# Side-chain changes in a minibinder against ribosomal protein uL5

Our target was large ribosomal subunit protein uL5 from Xylella fastidiosa.

Target sequence: MTRLENMYKKEVVPALIKRFGYSNPMAVPRLVKITLNMGVGEAATNKKVLENALADMAKISGQKPIVTKSRISVASFKIRNGWPIGCKTTLRRSKMYEFLDRLINISLPCVRDFRGIPPRSFDGRGNFNMGVKEQVVFPEIDFDAVDAIRGMDIAITTTANSDAEAKALLDAFNFPFRN

Starting minibinder: ESLLEKFQKKFQKFGLSLEAVEFAIEFVDSISPPSNPDAQEVRSELREIAEIFKNNPDLSNEERAEYIGAAAILVKELIEKLEAQ

Computed backbone of the complex, before any changes:
Amino acid sequence: MTRLENMYKKEVVPALIKRFGYSNPMAVPRLVKITLNMGVGEAATNKKVLENALADMAKISGQKPIVTKSRISVASFKIRNGWPIGCKTTLRRSKMYEFLDRLINISLPCVRDFRGIPPRSFDGRGNFNMGVKEQVVFPEIDFDAVDAIRGMDIAITTTANSDAEAKALLDAFNFPFRN
Amino acid sequence: ESLLEKFQKKFQKFGLSLEAVEFAIEFVDSISPPSNPDAQEVRSELREIAEIFKNNPDLSNEERAEYIGAAAILVKELIEKLEAQ
């Protein structure tokens, strides 16, 4: 059991029950998955850059990512859909908690001029979206060996029914929201 | 180093940005006469992409990657046409 999964069961669940008064333990919000997405504009024309992005994502996530493909055709540009545009992976269970722990305690503190994350990044249904501008904030990435700086989108999916509950869940994990 | 490799090396440095599209336009101008009809078509399409970035500053990274990929493909196809002549 990971540090944060243990923390959820022993500390976060009781704190959320106290704060929101859940009568049914199944109503307590939990993390479902974390989705990582990296956009690579030159992926269709430069196989090496796509391969390097896949390698970066594999190091950060600890699992093999999949290539994302374009969903649109640009008929005016005579370009067919289905070209590679980046990579993504979905973290669940222990890998999800391990990633969240590294994100909160290692990567986010290393972000330049970090002022906290604005709480407006919730989608209204208890899901949270954020981005990092540079993959080098992750400890798995060797700054001196990167071929290019790449941003990454991070989506945290929860069972919360409202943004207030989702924020409280992440707060209980010490997520660094802006005041 | 091939012309495509020269383009890709510099294009990569701009990331998923308007500046990448602007570099692509400058690159097209550097490799083809202004009167070349294939280059005119590619420049027109790249300018459309540039306008999308200018008019939509909140595009997602996935949307940006699609348009940047389109720009890269357009320049690659132009290079291949010019080298075949």

Every structure here came from a model, and every effect on binding was predicted from those structures rather than measured.

## E45W

Following E45W, in the binder's third helix, the predicted complex was about as stable as before. Glu45 had rested against the target's Phe77. Tryptophan kept that contact, packed against target Ser76 and hydrogen-bonded to its backbone, while contacts elsewhere came and went. The bigger side chain bought no net gain, so the starting design remained the running best.

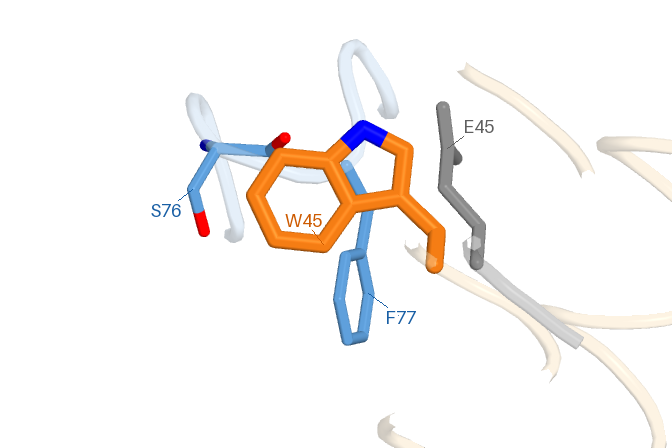
E45W beside target Ser76 and Phe77, with the old side chain in gray, the new one in orange and target residues in blue. The close-ups each come from a single predicted structure, whose polar contacts are dashed; a bond that most other predictions lack is treated as absent in the text.

## A70Q and K76R

Predicted affinity with A70Q and K76R, both in helix 4, declined from the running best. Ala70 had grazed target Ile79 and Trp83, and Lys76 had leaned on target Thr45. The variant could not be placed reliably. A polar glutamine may have suited that hydrophobic patch poorly, but we could not separate its effect from the arginine's.

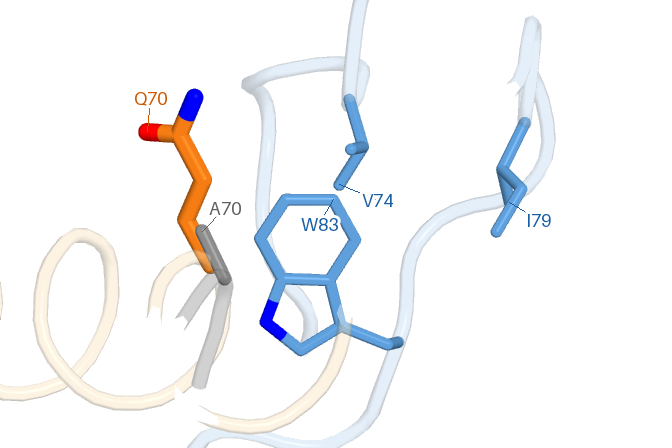
A70Q with target Val74, Ile79 and Trp83.

## I73Q

Were I73Q adopted, the prediction said, the target would be held more weakly. Ile73, on binder helix 4, had nestled against target Ala44, Ile79 and Trp83, all with nonpolar surface to offer. No trustworthy structure emerged, but the likely cost was putting an amide where it had few partners to replace the water it shed.

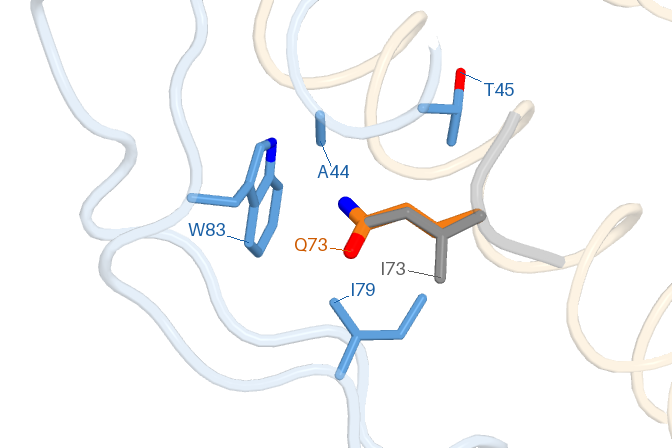
I73Q among target Ala44, Thr45, Ile79 and Trp83.

## F11Y and Q12W

With F11Y and Q12W in helix 1, the modelled target was engaged about as well as by the running best. Phe11 had touched target Glu42, whereas tyrosine found no steady partner. Gln12 had packed against target Glu42, Val49 and Ala148 and hydrogen-bonded to Asp147; tryptophan lay against Gly41 and Glu42. The whole binder shifted, trading some contacts for others, and neither mutation was kept.

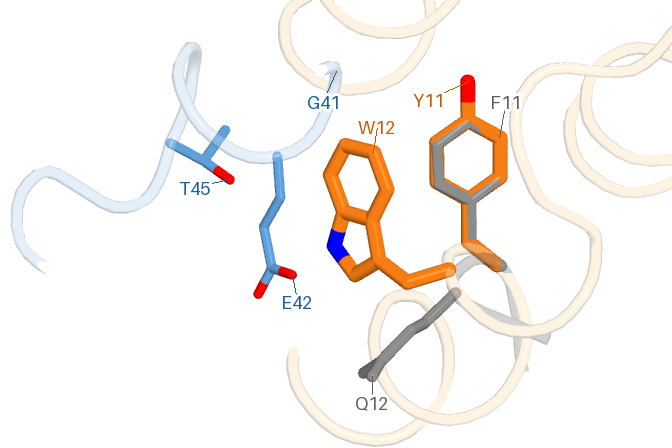
Q12W and F11Y near target Gly41, Glu42 and Thr45, with the old binder laid onto the new pose.

## Q12N

Following Q12N, the computed complex was slightly less stable. Asparagine carries the same amide as glutamine on a shorter arm, so perhaps it fell short of target Asp147. That remained a guess, because the variant's placement was uncertain.

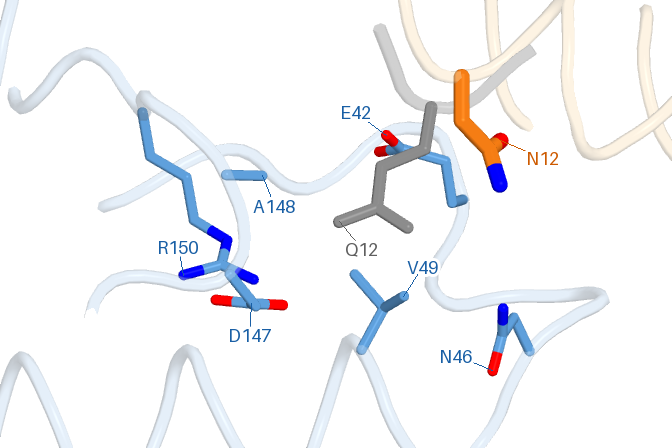
Q12N with target Glu42, Asn46, Val49, Asp147, Ala148 and Arg150.

## Q8I and Q40K

For Q8I and Q40K, the affinity forecast was a decline from the running best. Gln8, in helix 1, had hydrogen-bonded to the backbone of target Thr45 and touched Asn46, while Gln40, in helix 3, had no regular target contact. Isoleucine's side chain cannot make that bond, which made it the natural suspect, though we had neither a dependable structure nor a separate test.

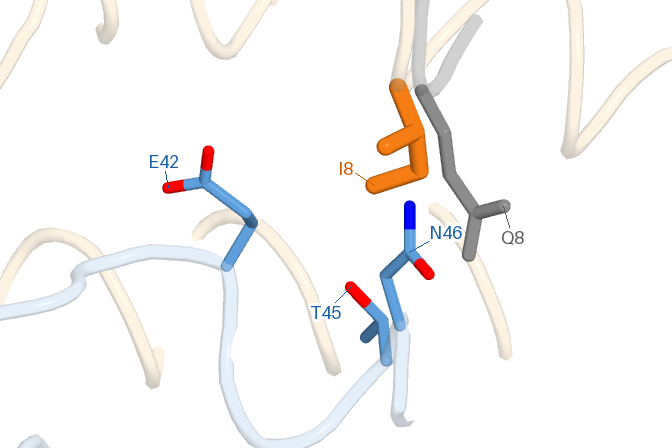
Q8I beside target Glu42, Thr45 and Asn46.

## Q8Y and I68H

Adopting Q8Y and I68H was expected to weaken the hold on the target. Tyrosine replaced the amide that had reached target Thr45, and histidine replaced a helix 4 isoleucine lying against target Gly41. Either rigid ring might have fitted badly so close to the target's backbone, but the new arrangement was too uncertain to tell.

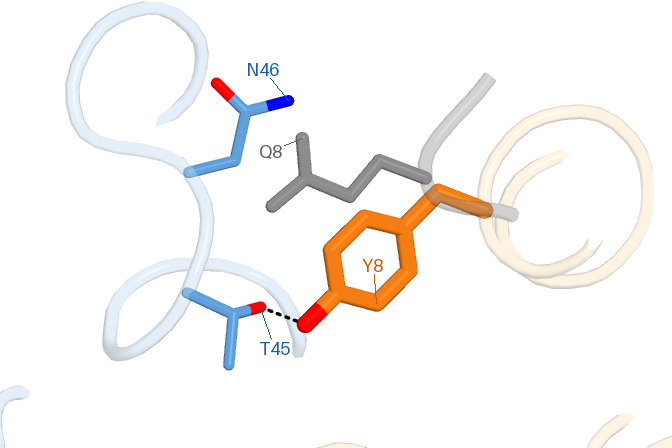
Q8Y next to target Thr45 and Asn46.

## Q12V and L16N

With Q12V and L16N in place, the target was predicted to be engaged far better than by the running best. Val12 kept the packing against target Glu42 and Val49, giving up Ala148 and the bond to Asp147. In a binder loop, Leu16 had simply touched target Gly39; Asn16 now hydrogen-bonded to the backbone of Gly39 and Gly41. Elsewhere, binder Gln8 gained a bond to target Thr45, while binder Asn61 lost contacts with target Asp153.

Why might an amide suit this spot? Glycine has no side chain to shield its backbone, so a short polar group can get close. That was a plausible source of the gain, but the credit belonged to the pair, and both went forward into the new running best.

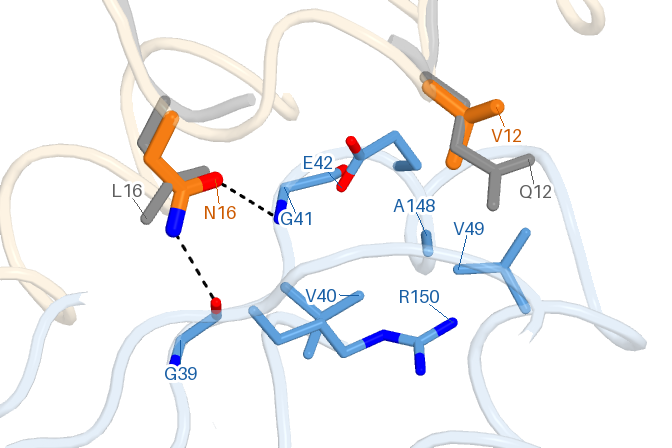
Q12V and L16N with target Gly39, Val40, Gly41, Glu42, Val49, Ala148 and Arg150.

## Q8Y and E45I

Following Q8Y and E45I, the predicted complex was far less stable. Gln8 had been bonding to both the backbone and side chain of target Thr45, and Glu45 had touched target Phe77. No reliable pose showed what replaced them. Tyrosine at binder position 8 had now appeared in two losing pairs, which cast suspicion on it without isolating it.

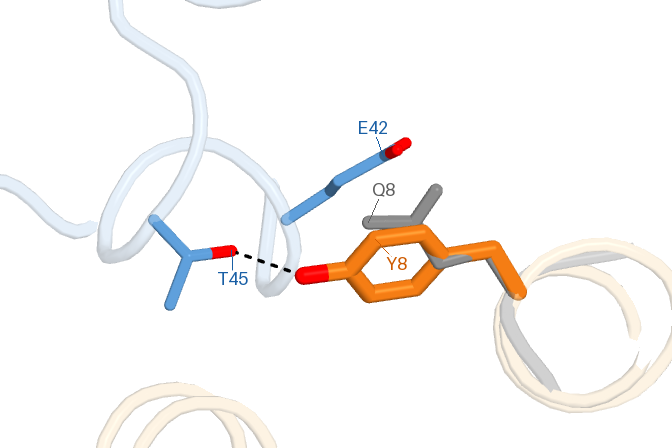
Q8Y near target Glu42 and Thr45, with the old binder superimposed on the new pose.

## G69R

The computed affinity for G69R showed a steep decline from the running best. Gly69, in binder helix 4, had lightly brushed target Gly41, Ala44 and Trp83. The arginine variant found no convincing placement. Most likely, glycine let the helix approach closely, leaving no room for a long, charged side chain.

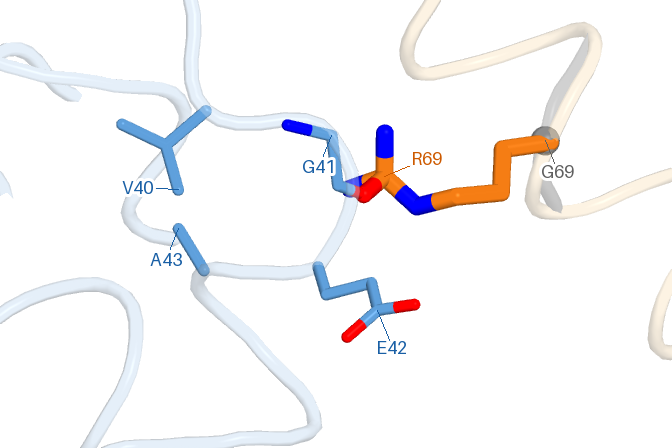
G69R with target Val40, Gly41, Glu42 and Ala43, the old binder laid onto the new pose.

## S60K and A70V

Had S60K and A70V been adopted, the target would have been held about equally tightly, by prediction. Binder loop position 60 only skimmed target Asp153, whether serine or lysine. Val70 turned alanine's glancing contacts with target Phe77, Ile79 and Trp83 into real packing, but binder Glu48 and Ile49 lost touch with Phe77. The gains and losses may have cancelled, and the running best stood.

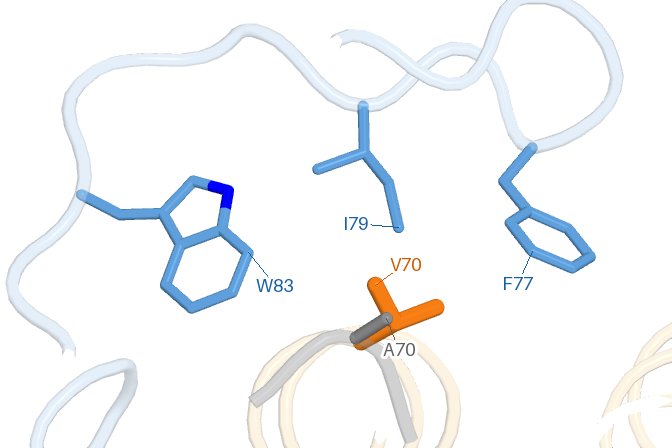
A70V facing target Phe77, Ile79 and Trp83.

## E62M

With E62M in helix 4, modelled engagement was slightly better than with the running best. Glu62 had hydrogen-bonded to target Asn37 and touched Ile85. Methionine lay along target Asn37, Met38, Gly39 and Ile85, and its backbone bonded to Asp153. An uncharged residue may have been more comfortable near that aspartate and the nonpolar isoleucine. Met62 was carried forward.

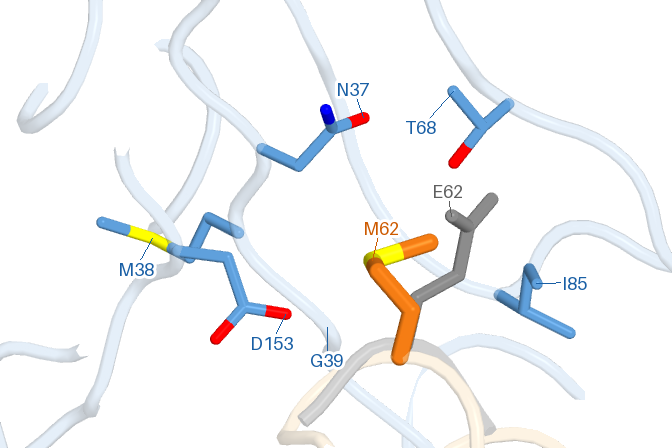
E62M among target Asn37, Met38, Gly39, Thr68, Ile85 and Asp153.

## N61F and A65Y

Following N61F and A65Y, both in helix 4, the complex was computed to be far less stable. Asn61 had hydrogen-bonded to the backbone of target Gly39 and, through its own backbone, to Asp153. Ala65 had sat against that same glycine. Aromatic rings may have crowded this close approach, although no credible structure was available to confirm it.

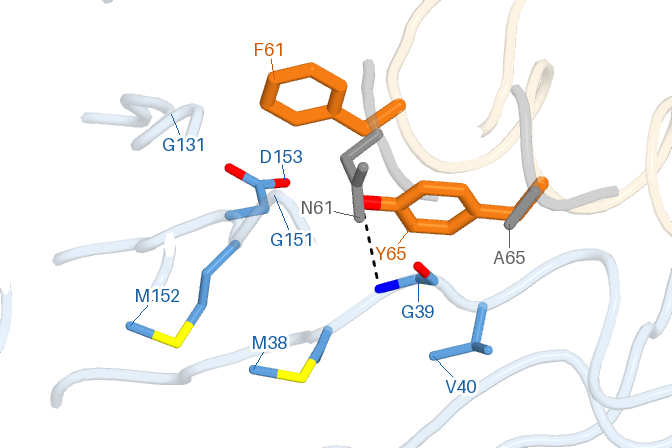
A65Y and N61F with target Met38, Gly39, Val40, Gly131, Gly151, Met152 and Asp153.

## V12Q and N61F

For V12Q with N61F, predicted affinity fell below the running best. The restored Gln12 kept valine's contacts with target Glu42 and Val49 and added a hydrogen bond to Asn46. Phe61 spread over target Gly131 to Lys133 and Gly151 to Asp153, but gave up asparagine's bond to Gly39.

So here we had a richer set of contacts and a poorer result. The lost bond may have mattered, but the contacts alone did not explain the decline or tell us which mutation caused it.

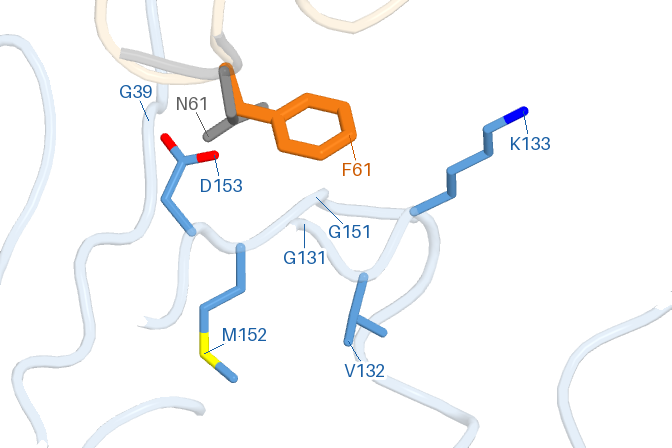
N61F with target Gly39, Gly131, Val132, Lys133, Gly151, Met152 and Asp153.

## E66W and Y67W

Were E66W and Y67W adopted in helix 4, the expected hold on the target would be weaker. Trp66 kept a bond to the backbone of target Arg71 and exchanged glutamate's contact with Ile85 for Ser70, Val74 and Trp83. Trp67 retained tyrosine's contact with target Phe77 and added Val74. Meanwhile, binder Asn61 lost its bond to target Gly39. Again, extra aromatic surface came with the loss of that bond, one possible reason for the result.

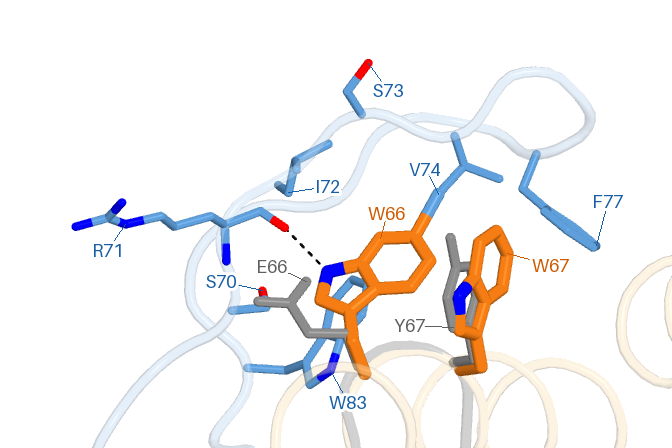
E66W and Y67W beside target Ser70 through Val74, Phe77 and Trp83.

## Q8N and E45N

With Q8N and E45N in place, predicted engagement was better than with the running best. Asn8 kept glutamine's bonds to target Thr45 and its contact with Asn46, and Asn45 touched target Phe77 as glutamate had. Binder Glu66 picked up packing against target Ser70, but so small a change offered little explanation. Both mutations joined the running best.

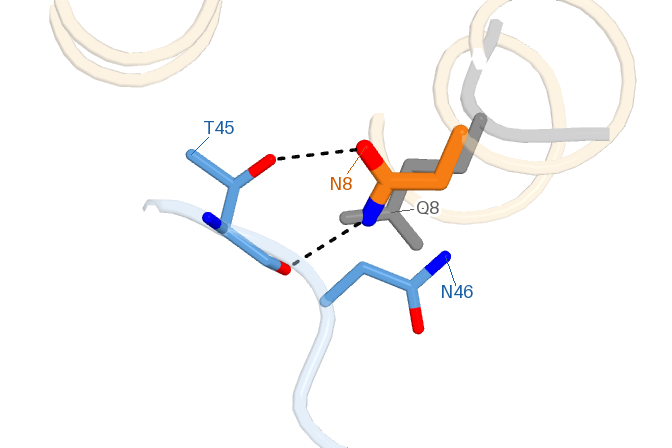
Q8N alongside target Thr45 and Asn46.

## N8Q

Following the reversal N8Q, the modelled complex was about equally stable. Either amide made the same contacts with target Thr45 and Asn46, with some reshuffling along binder helix 4. Because this variant still carried Asn45, it pointed to E45N as the likelier source of the preceding gain. Losing the charge was probably not the whole story, since E45W had brought no benefit. Asn8 stayed.

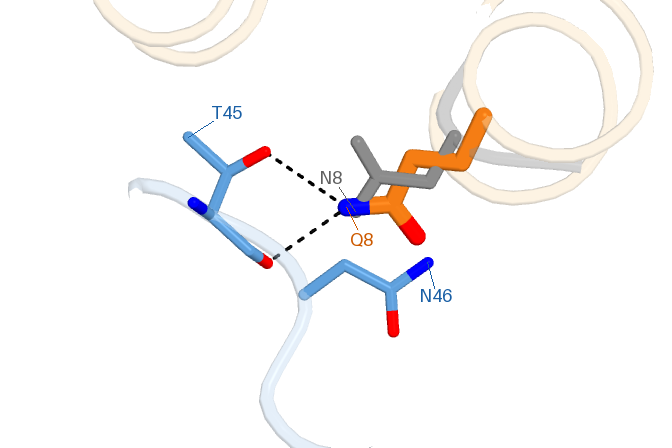
N8Q with target Thr45 and Asn46.

## M62A

The affinity prediction for M62A showed no real departure from the running best. Alanine lost methionine's packing against target Asn37, Met38, Gly39 and Ile85, yet kept the backbone bond to Asp153. That packing was apparently dispensable, so the small benefit of E62M may have come from removing glutamate or gaining the backbone bond. Met62 was retained.

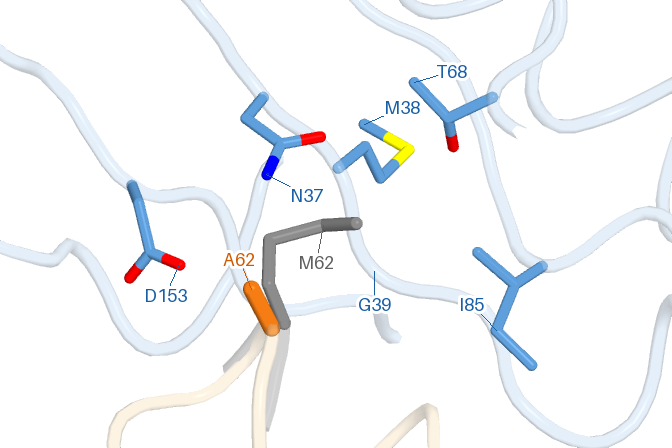
M62A with target Asn37, Met38, Gly39, Thr68, Ile85 and Asp153.

## E48Q and G69A

Adopting E48Q and G69A would probably have loosened the predicted hold on the target. In binder helix 3, Gln48 touched target Phe77 just as glutamate had. Ala69 pressed against target Gly41, which glycine had only brushed. Even a methyl group may have been too much there, in keeping with G69R, but the decline was uncertain and the mutations came together. Neither was kept.

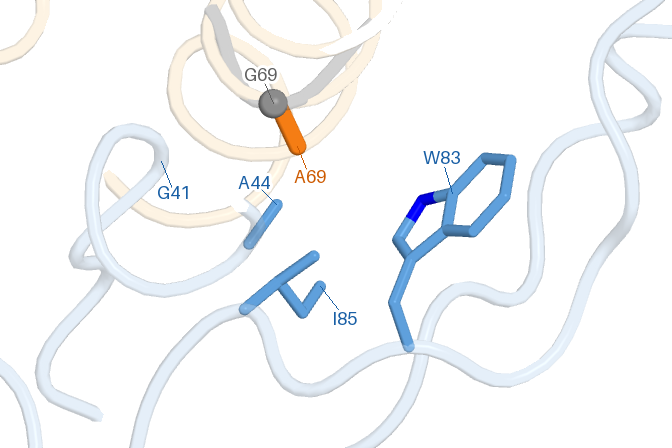
G69A near target Gly41, Ala44, Trp83 and Ile85.

## Q8N, Q12V, L16N, E45N and E62M together

The best design overall carried these five mutations. It was predicted to bind far better than the start, with moderate confidence in the modelled interface.

Final sequence: ESLLEKFNKKFVKFGNSLEAVEFAIEFVDSISPPSNPDAQEVRSNLREIAEIFKNNPDLSNMERAEYIGAAAILVKELIEKLEAQ

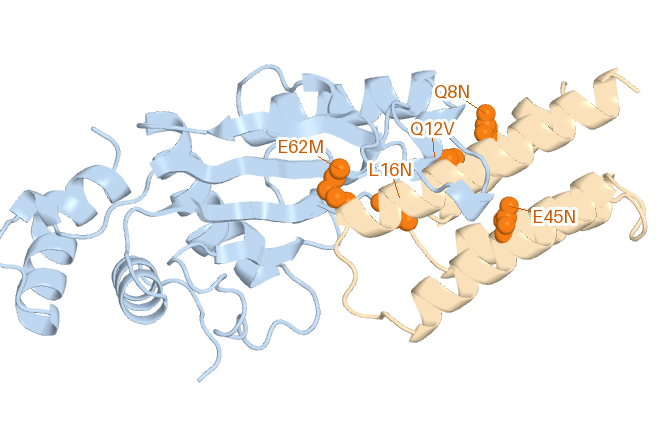
The whole final complex, with the target in pale blue, the binder in pale orange and side chains that differ from the start as orange spheres.

So what did this target want? Around its Gly39, Gly41 and Thr45, the predictions favored amides able to bond to backbone: asparagine at binder positions 16 and 61, and asparagine or glutamine at 8. The largest gain paired Asn16 with a compact Val12 against target Glu42 and Val49.

Along binder helix 4, they favored hydrophobic Ile73 against target Ala44, Ile79 and Trp83, with small residues at the close approaches, Ala65 and Gly69. Uncharged methionine or alanine served at binder position 62. Beside target Phe77, where binder Glu48 and Ile49 also packed, asparagine appeared the best of the residues tried at 45.

The predictions argued against glutamine at binder position 73 and, strongly, arginine at 69. On the evidence of paired mutations only, they also discouraged losing the amide at 8 and adding bulkier aromatic rings at 61 and 65 through 68. Covering more of this target with large side chains never improved predicted binding when those side chains were aromatic; the favored designs stayed close to its backbone and supplied hydrogen bonds.